Designing a minibinder against a polymerase nucleotidyl transferase domain-containing protein

Target sequence: MLPALDEQTGLLPLGRFGASLEEIKSHYVDDPRFAKSATRAEIWQHFESATDGIRSVIPVVCVWVGGSFLTDKIDPDDIDLVYWGEDVLVDQVTDPKDRYILQMFGMNQVRPATGLRVDTRYCLWHVFPEADRAHSVEHQSYALNRGYWDDFWMRKRNGAKEDPPQRPDALPQRGYFEVTLDGFHGV

Starting binder, 65 residues: MKYKIHWKIGDKYFNFTYSEESVKKLLENYKKSGLIKSELKNEKGEITYIELLDGISIESIEELD

This is the structural model for those sequences.
Amino acid sequence: MLPALDEQTGLLPLGRFGASLEEIKSHYVDDPRFAKSATRAEIWQHFESATDGIRSVIPVVCVWVGGSFLTDKIDPDDIDLVYWGEDVLVDQVTDPKDRYILQMFGMNQVRPATGLRVDTRYCLWHVFPEADRAHSVEHQSYALNRGYWDDFWMRKRNGAKEDPPQRPDALPQRGYFEVTLDGFHGV
Amino acid sequence: MKYKIHWKIGDKYFNFTYSEESVKKLLENYKKSGLIKSELKNEKGEITYIELLDGISIESIEELD
């Protein structure tokens, strides 16, 4: 059961909540609340298409879903996504044409190139079995990205888009979803 | 009115579905970008193929019922 949007704020409660694709679609596309949305059905179809696209290149552990799509906004412009792949599996992708597709996701080029209404990032999950020795450059980068995107997805701009952000905009105001996709397959 | 666009990106093929508005915006953005190497049109003047400079092509555009 997904947490409900707060009636006063239109936002998820704080947290990273596990969700299925079916649960998110049910609550954020098919729910009568969004019956008048001109954008949500197409955005969702595009999200599914993008997800199938990156999964054709690598196993994808999970995707973090955030942004205004997970609010009571009737017509969000896109859906915000961070895909996570295991670095040991991603390193096995040597074909330059496949790496080109991964770069498109990582550099947020999917929408400019294809018109799919997705805003994407791609991050590496570093699996290291010895917790007390997890201090490599790879683990530090992984930990940094987990913190960066957790912080980024909890923020909300309260002012107009063209105005400079204010200090309260840096405070945690909302949660987001994590959807397990292929899970962990690497050794 | 919805459309299915058959893409070739690198050596992979993808099928994505768009609203008519989204297809018009996509094609308009490509014309402005200068990325189009060539294009073909049907007898109605509708675009059916686009070859792009960066190894991306639209292989067909199919109107859906």

The site runs over target helices bearing Glu42, His46, Lys97, Asp98, Tyr100, Ile101 and Thr114, and the loop residues Gly115 and Leu116. The binder meets it mainly with its second strand and first helix. All structures and outcomes here are computed, not measured. Each candidate carries mutations in the binder and is compared with the reference, the best design up to that point.

Does isoleucine 56 to asparagine leave predicted binding better or worse than the reference? Far worse. The binder's Ile56, on its fifth strand, rests against the target's Tyr100, and with asparagine no reliable complex emerges. A polar amide is probably a poor partner for that aromatic ring.

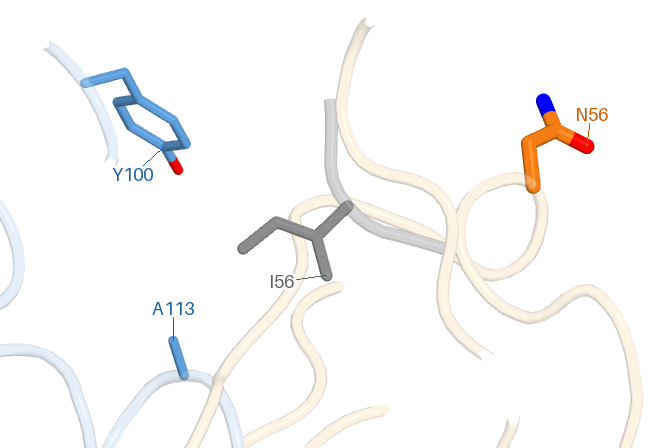
Isoleucine 56 to asparagine, laid onto the earlier pose near target Tyr100 and Ala113, with the old side chain gray, the new one orange and target residues blue. Throughout, dashed lines are the polar contacts of just the one model drawn; the text follows the consensus of the predictions, so the two can differ.

Does lysine 37 to valine do anything to predicted binding? Yes, it weakens it greatly. The binder's Lys37, on the third strand, has no lasting contact with the target, yet the candidate cannot be placed with confidence. The contacts do not explain this.

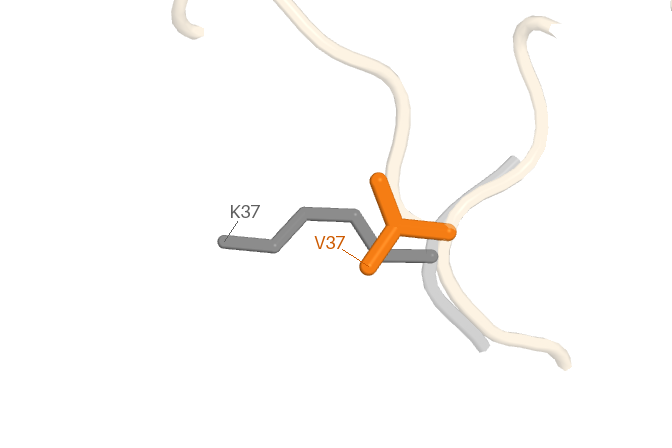
Lysine 37 to valine, with no target residue near enough to draw.

What is the expected consequence of lysine 12 to arginine, phenylalanine 14 to leucine and phenylalanine 16 to glutamine together? Much reduced binding. On the binder's second strand, Lys12 forms a salt bridge with target Asp98, Phe14 covers Gly53 and Ile101, and Phe16 lies against Ser49, Thr114 and Leu116. The candidate has no dependable pose. Arginine keeps the charge, so losing two rings is a plausible cause, but the effects cannot be separated.

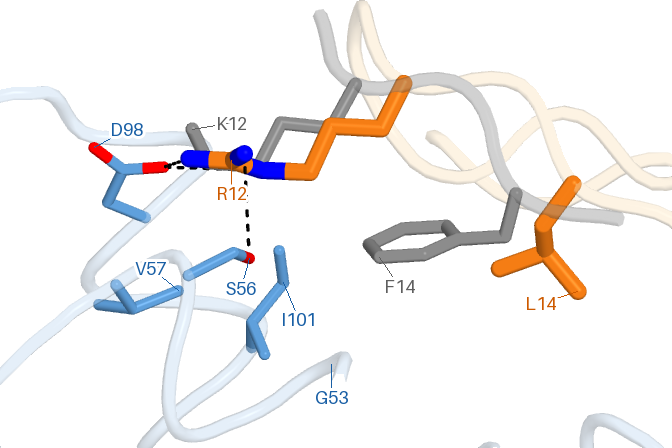
Lysine 12 to arginine and phenylalanine 14 to leucine, with target Gly53, Ser56, Val57, Asp98 and Ile101.

In the model, do phenylalanine 16 to leucine, threonine 17 to glutamine and tyrosine 30 to valine tighten or loosen the complex? They loosen it severely. Besides the Phe16 ring, they alter the binder's Thr17, whose backbone hydrogen-bonds to target His46, and its helical Tyr30, which bonds to the backbone of target Ala113. The placement becomes uncertain. Smaller side chains at 16 and 30 may fall short of the target, though no single mutation can be blamed.

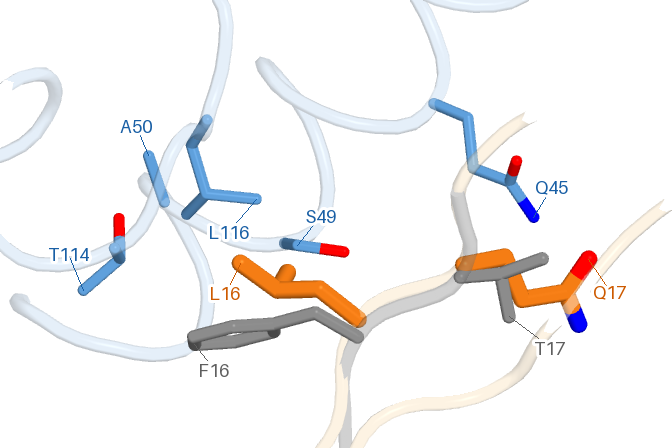
Phenylalanine 16 to leucine and threonine 17 to glutamine, laid onto the earlier pose with target Gln45, Ser49, Ala50, Thr114 and Leu116.

Is binding predicted to be better or worse with leucine 26 to tyrosine? Much worse. Leu26 reaches from the binder's first helix to target Thr114, whereas tyrosine yields no trustworthy arrangement. The longer, rigid side chain may not fit the space.

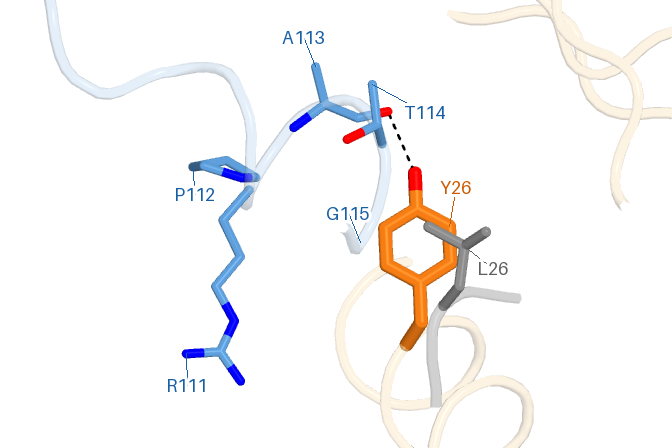
Leucine 26 to tyrosine, beside target residues Arg111 through Gly115.

Does tyrosine 18 to histidine have any effect on modelled binding? Yes, it weakens it sharply. The binder's Tyr18, on the second strand, nestles among target His46, Thr114, Gly115 and Leu116 and hydrogen-bonds to the Thr114 backbone. With histidine, the binder's position is unresolved. The shorter, more polar ring probably cannot provide both the packing and the bond.

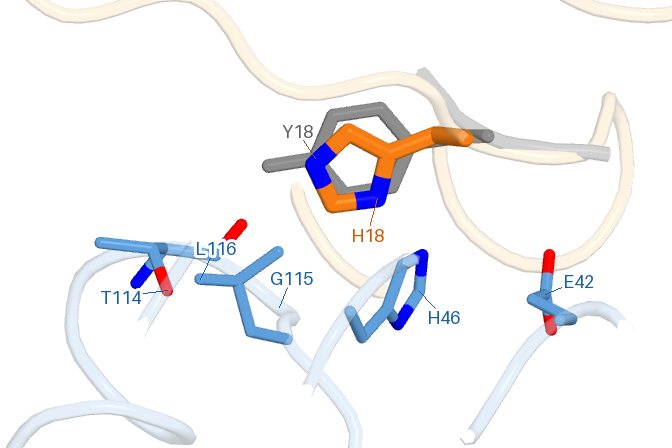
Tyrosine 18 to histidine, with target Glu42, His46, Thr114, Gly115 and Leu116.

What do tyrosine 13 to glutamate, threonine 17 to isoleucine and leucine 53 to glutamine mean for predicted binding? Enhanced binding, and this candidate becomes the reference. The binder's Ile17 keeps the backbone bond to target His46 and adds packing against Gln45. Position 13 stays clear of the target, Gln53 newly grazes target Tyr100, and the binder's Tyr30 settles against Ala113. Isoleucine suits a strand and offers more nonpolar surface than threonine, which may help, but the gain belongs to all three together.

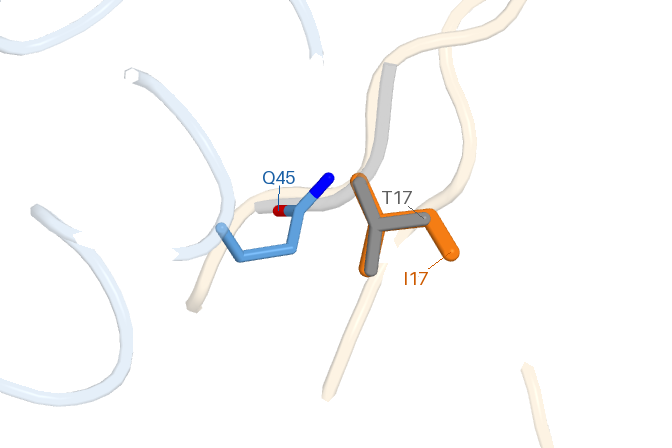
Threonine 17 to isoleucine, next to target Gln45.

Does the modelled complex tighten or loosen with phenylalanine 14 to asparagine, leucine 26 to phenylalanine and tyrosine 30 to phenylalanine? It loosens drastically, and no credible pose remains. The binder loses the ring over target Gly53, gains bulk beside Thr114 and gives up the hydroxyl that can bond to the Ala113 backbone. Any of these could matter, and the added bulk echoes tyrosine at 26.

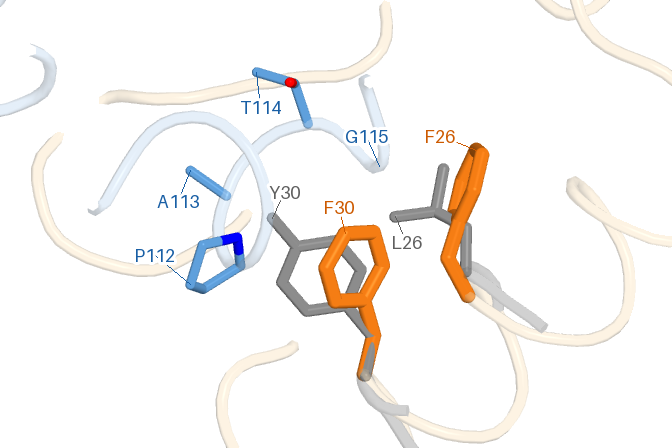
Tyrosine 30 to phenylalanine and leucine 26 to phenylalanine, laid onto the earlier pose with target Pro112 through Gly115.

Should glycine 10 to alanine leave binding better or worse than the reference? Better, by prediction, so it is carried forward. Gly10, in the loop between the binder's first two strands, only brushes target Lys97, while alanine presses against both Lys97 and Tyr100. The binder's Ile9 also gains Tyr100 and Phe14 regains Ile101, while Lys12 leaves Ser56 and lies closer to Asp98. The binder's Asp11 is no longer near the like-charged target Asp95. The methyl seems to fill a small gap and reseat the loop.

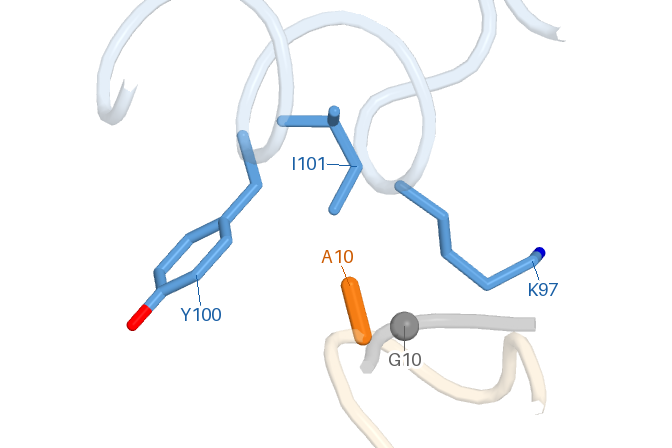
Glycine 10 to alanine, with target Lys97, Tyr100 and Ile101.

Does lysine 25 to glutamate change predicted binding at all? Not really, it is about neutral, and the reference stays. Lys25, on the binder's first helix, has no steady partner, whereas glutamate forms a salt bridge with target Arg117. The binder's Ser22 also bonds to Arg117, and Trp7 reaches Ala113. An exposed charge pair may earn little because water already satisfies both partners.

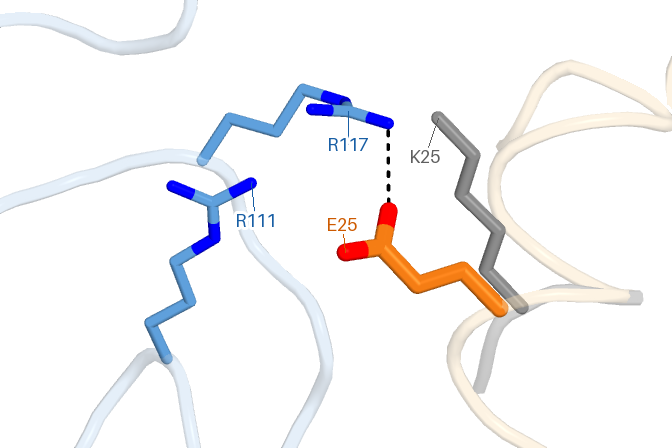
Lysine 25 to glutamate, with target Arg111 and Arg117.

How does lysine 12 to serine bear on expected binding? It is greatly reduced. The binder's Lys12 lies along target Asp98 and Ile101 and pairs its charge with Asp98, while serine merely skims Lys97. The position appears to need length, positive charge or both.

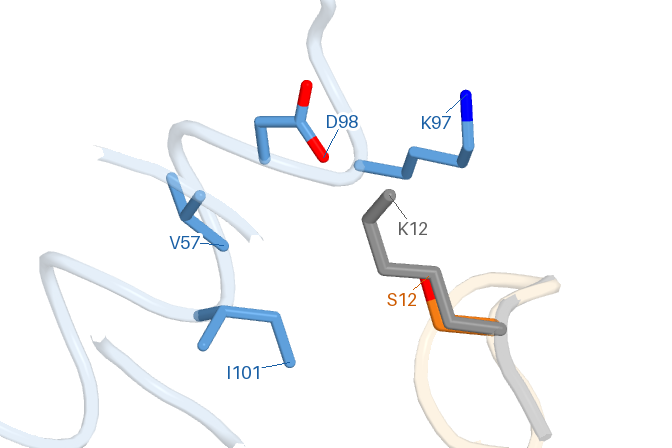
Lysine 12 to serine, with target Val57, Lys97, Asp98 and Ile101.

In the model, does lysine 12 to glutamate tighten or loosen the complex? It loosens it greatly. The salt bridge to target Asp98 disappears and the binder shifts, bringing Glu12 against Pro96 and Tyr100 with a hydrogen bond to the Lys97 backbone. The binder's Phe14 and Phe16 find new partners, but Ile9 loses Ile101 and Ala10 loses both its contacts. As with serine, the missing pairing with Asp98 is a likely cause, perhaps compounded here by repulsion.

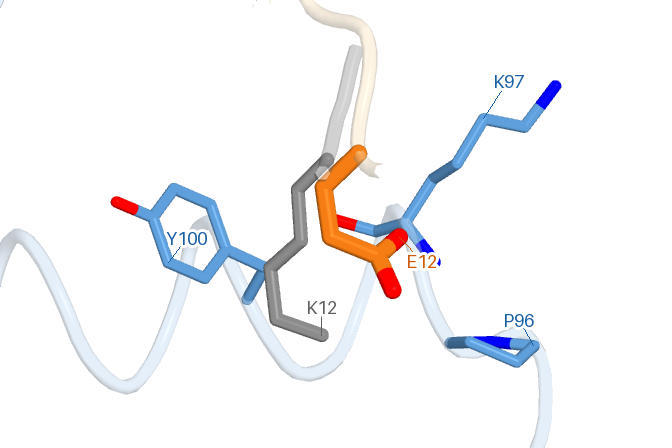
Lysine 12 to glutamate, with the old binder laid onto the new pose near target Pro96, Lys97 and Tyr100.

Is isoleucine 50 to alanine predicted to bind better or worse than the reference? Better, and it becomes the new reference. Neither side chain, on the binder's fourth strand, steadily touches the target. Elsewhere, the binder's Trp7 and Tyr30 gain packing against target Ala113. A small adjustment within the binder could be responsible, but the contacts offer no direct explanation.

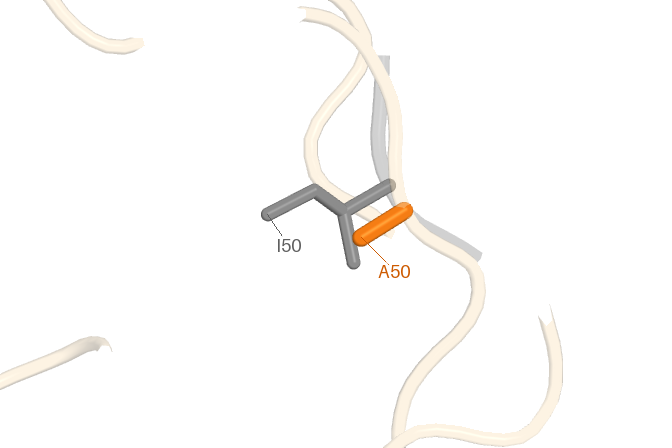
Isoleucine 50 to alanine, with no target residue within drawing range.

Do lysine 12 to glutamate, serine 19 to alanine and leucine 26 to proline affect computed binding? Yes, they weaken it greatly. The binder's Glu12 faces target Asp98 with a like charge, replacing the salt bridge. Ala19 keeps the backbone bond to target Glu42 but loses serine's side-chain bond. Pro26 touches Thr114 and Gly115, though proline tends to disrupt helices. Glutamate at 12 is already damaging alone, so the cost of the other two is unknown.

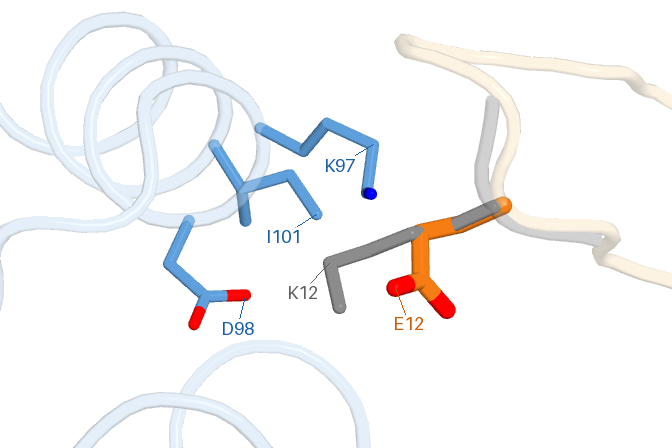
Lysine 12 to glutamate, with target Lys97, Asp98 and Ile101.

What is the predicted consequence of serine 22 to aspartate? Reduced binding. Ser22, on the binder's first helix, hydrogen-bonds to target Glu42. Aspartate gains a salt bridge with Arg117 but puts a negative charge beside Glu42, and the binder's Trp7 loses Ala113. The lost bond and the repulsion apparently outweigh the new pairing.

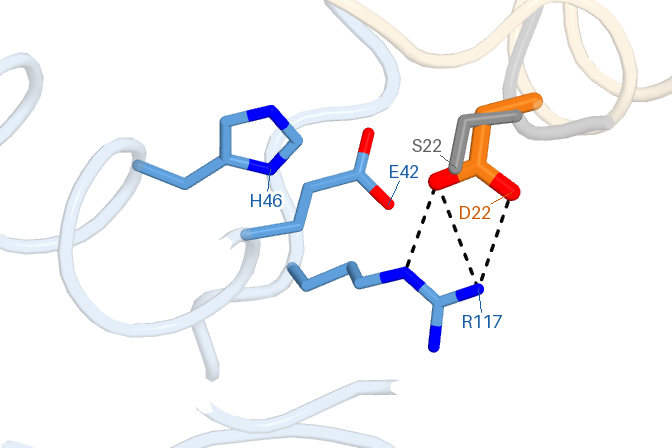
Serine 22 to aspartate, with target Glu42, His46 and Arg117.

The best design overall carries glycine 10 to alanine, tyrosine 13 to glutamate, threonine 17 to isoleucine, isoleucine 50 to alanine and leucine 53 to glutamine. It is predicted to bind far better than the start, with a confidently modelled interface.

Final binder: MKYKIHWKIADKEFNFIYSEESVKKLLENYKKSGLIKSELKNEKGEITYAELQDGISIESIEELD

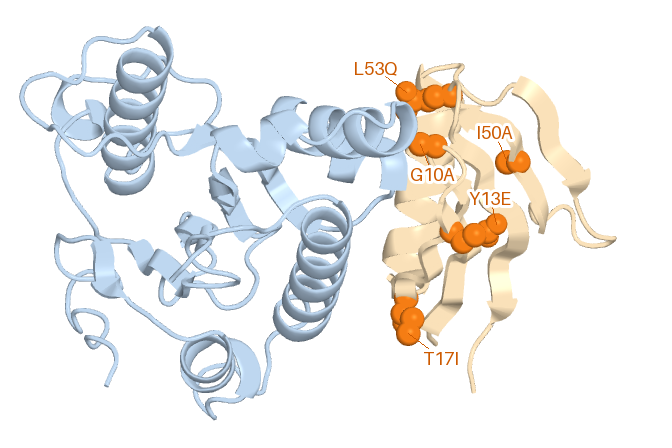
The whole final complex, with the target pale blue, the binder pale orange and side chains that differ from the start as orange spheres.

What does this target want from a binder? The predictions favor a second strand with a long, positive lysine at 12 for target Asp98 and tyrosine at 18 for the Thr114 to Leu116 stretch. Phenylalanines at 14 and 16, tyrosine at 30 and isoleucine at 17 also look suitable, though these positions were only changed in combination. Small side chains do well elsewhere: alanine at 10 against target Lys97 and Tyr100, and serines at 19 and 22 as hydrogen-bond donors to Glu42.

The predictions also favor keeping leucine at 26 and isoleucine at 56, and, for less clear reasons, having lysine at 37 and alanine at 50. They argue against a ring at 26, a short or acidic residue at 12, and negative charge beside target Glu42. Salt bridges to target Arg117 bring no predicted net gain.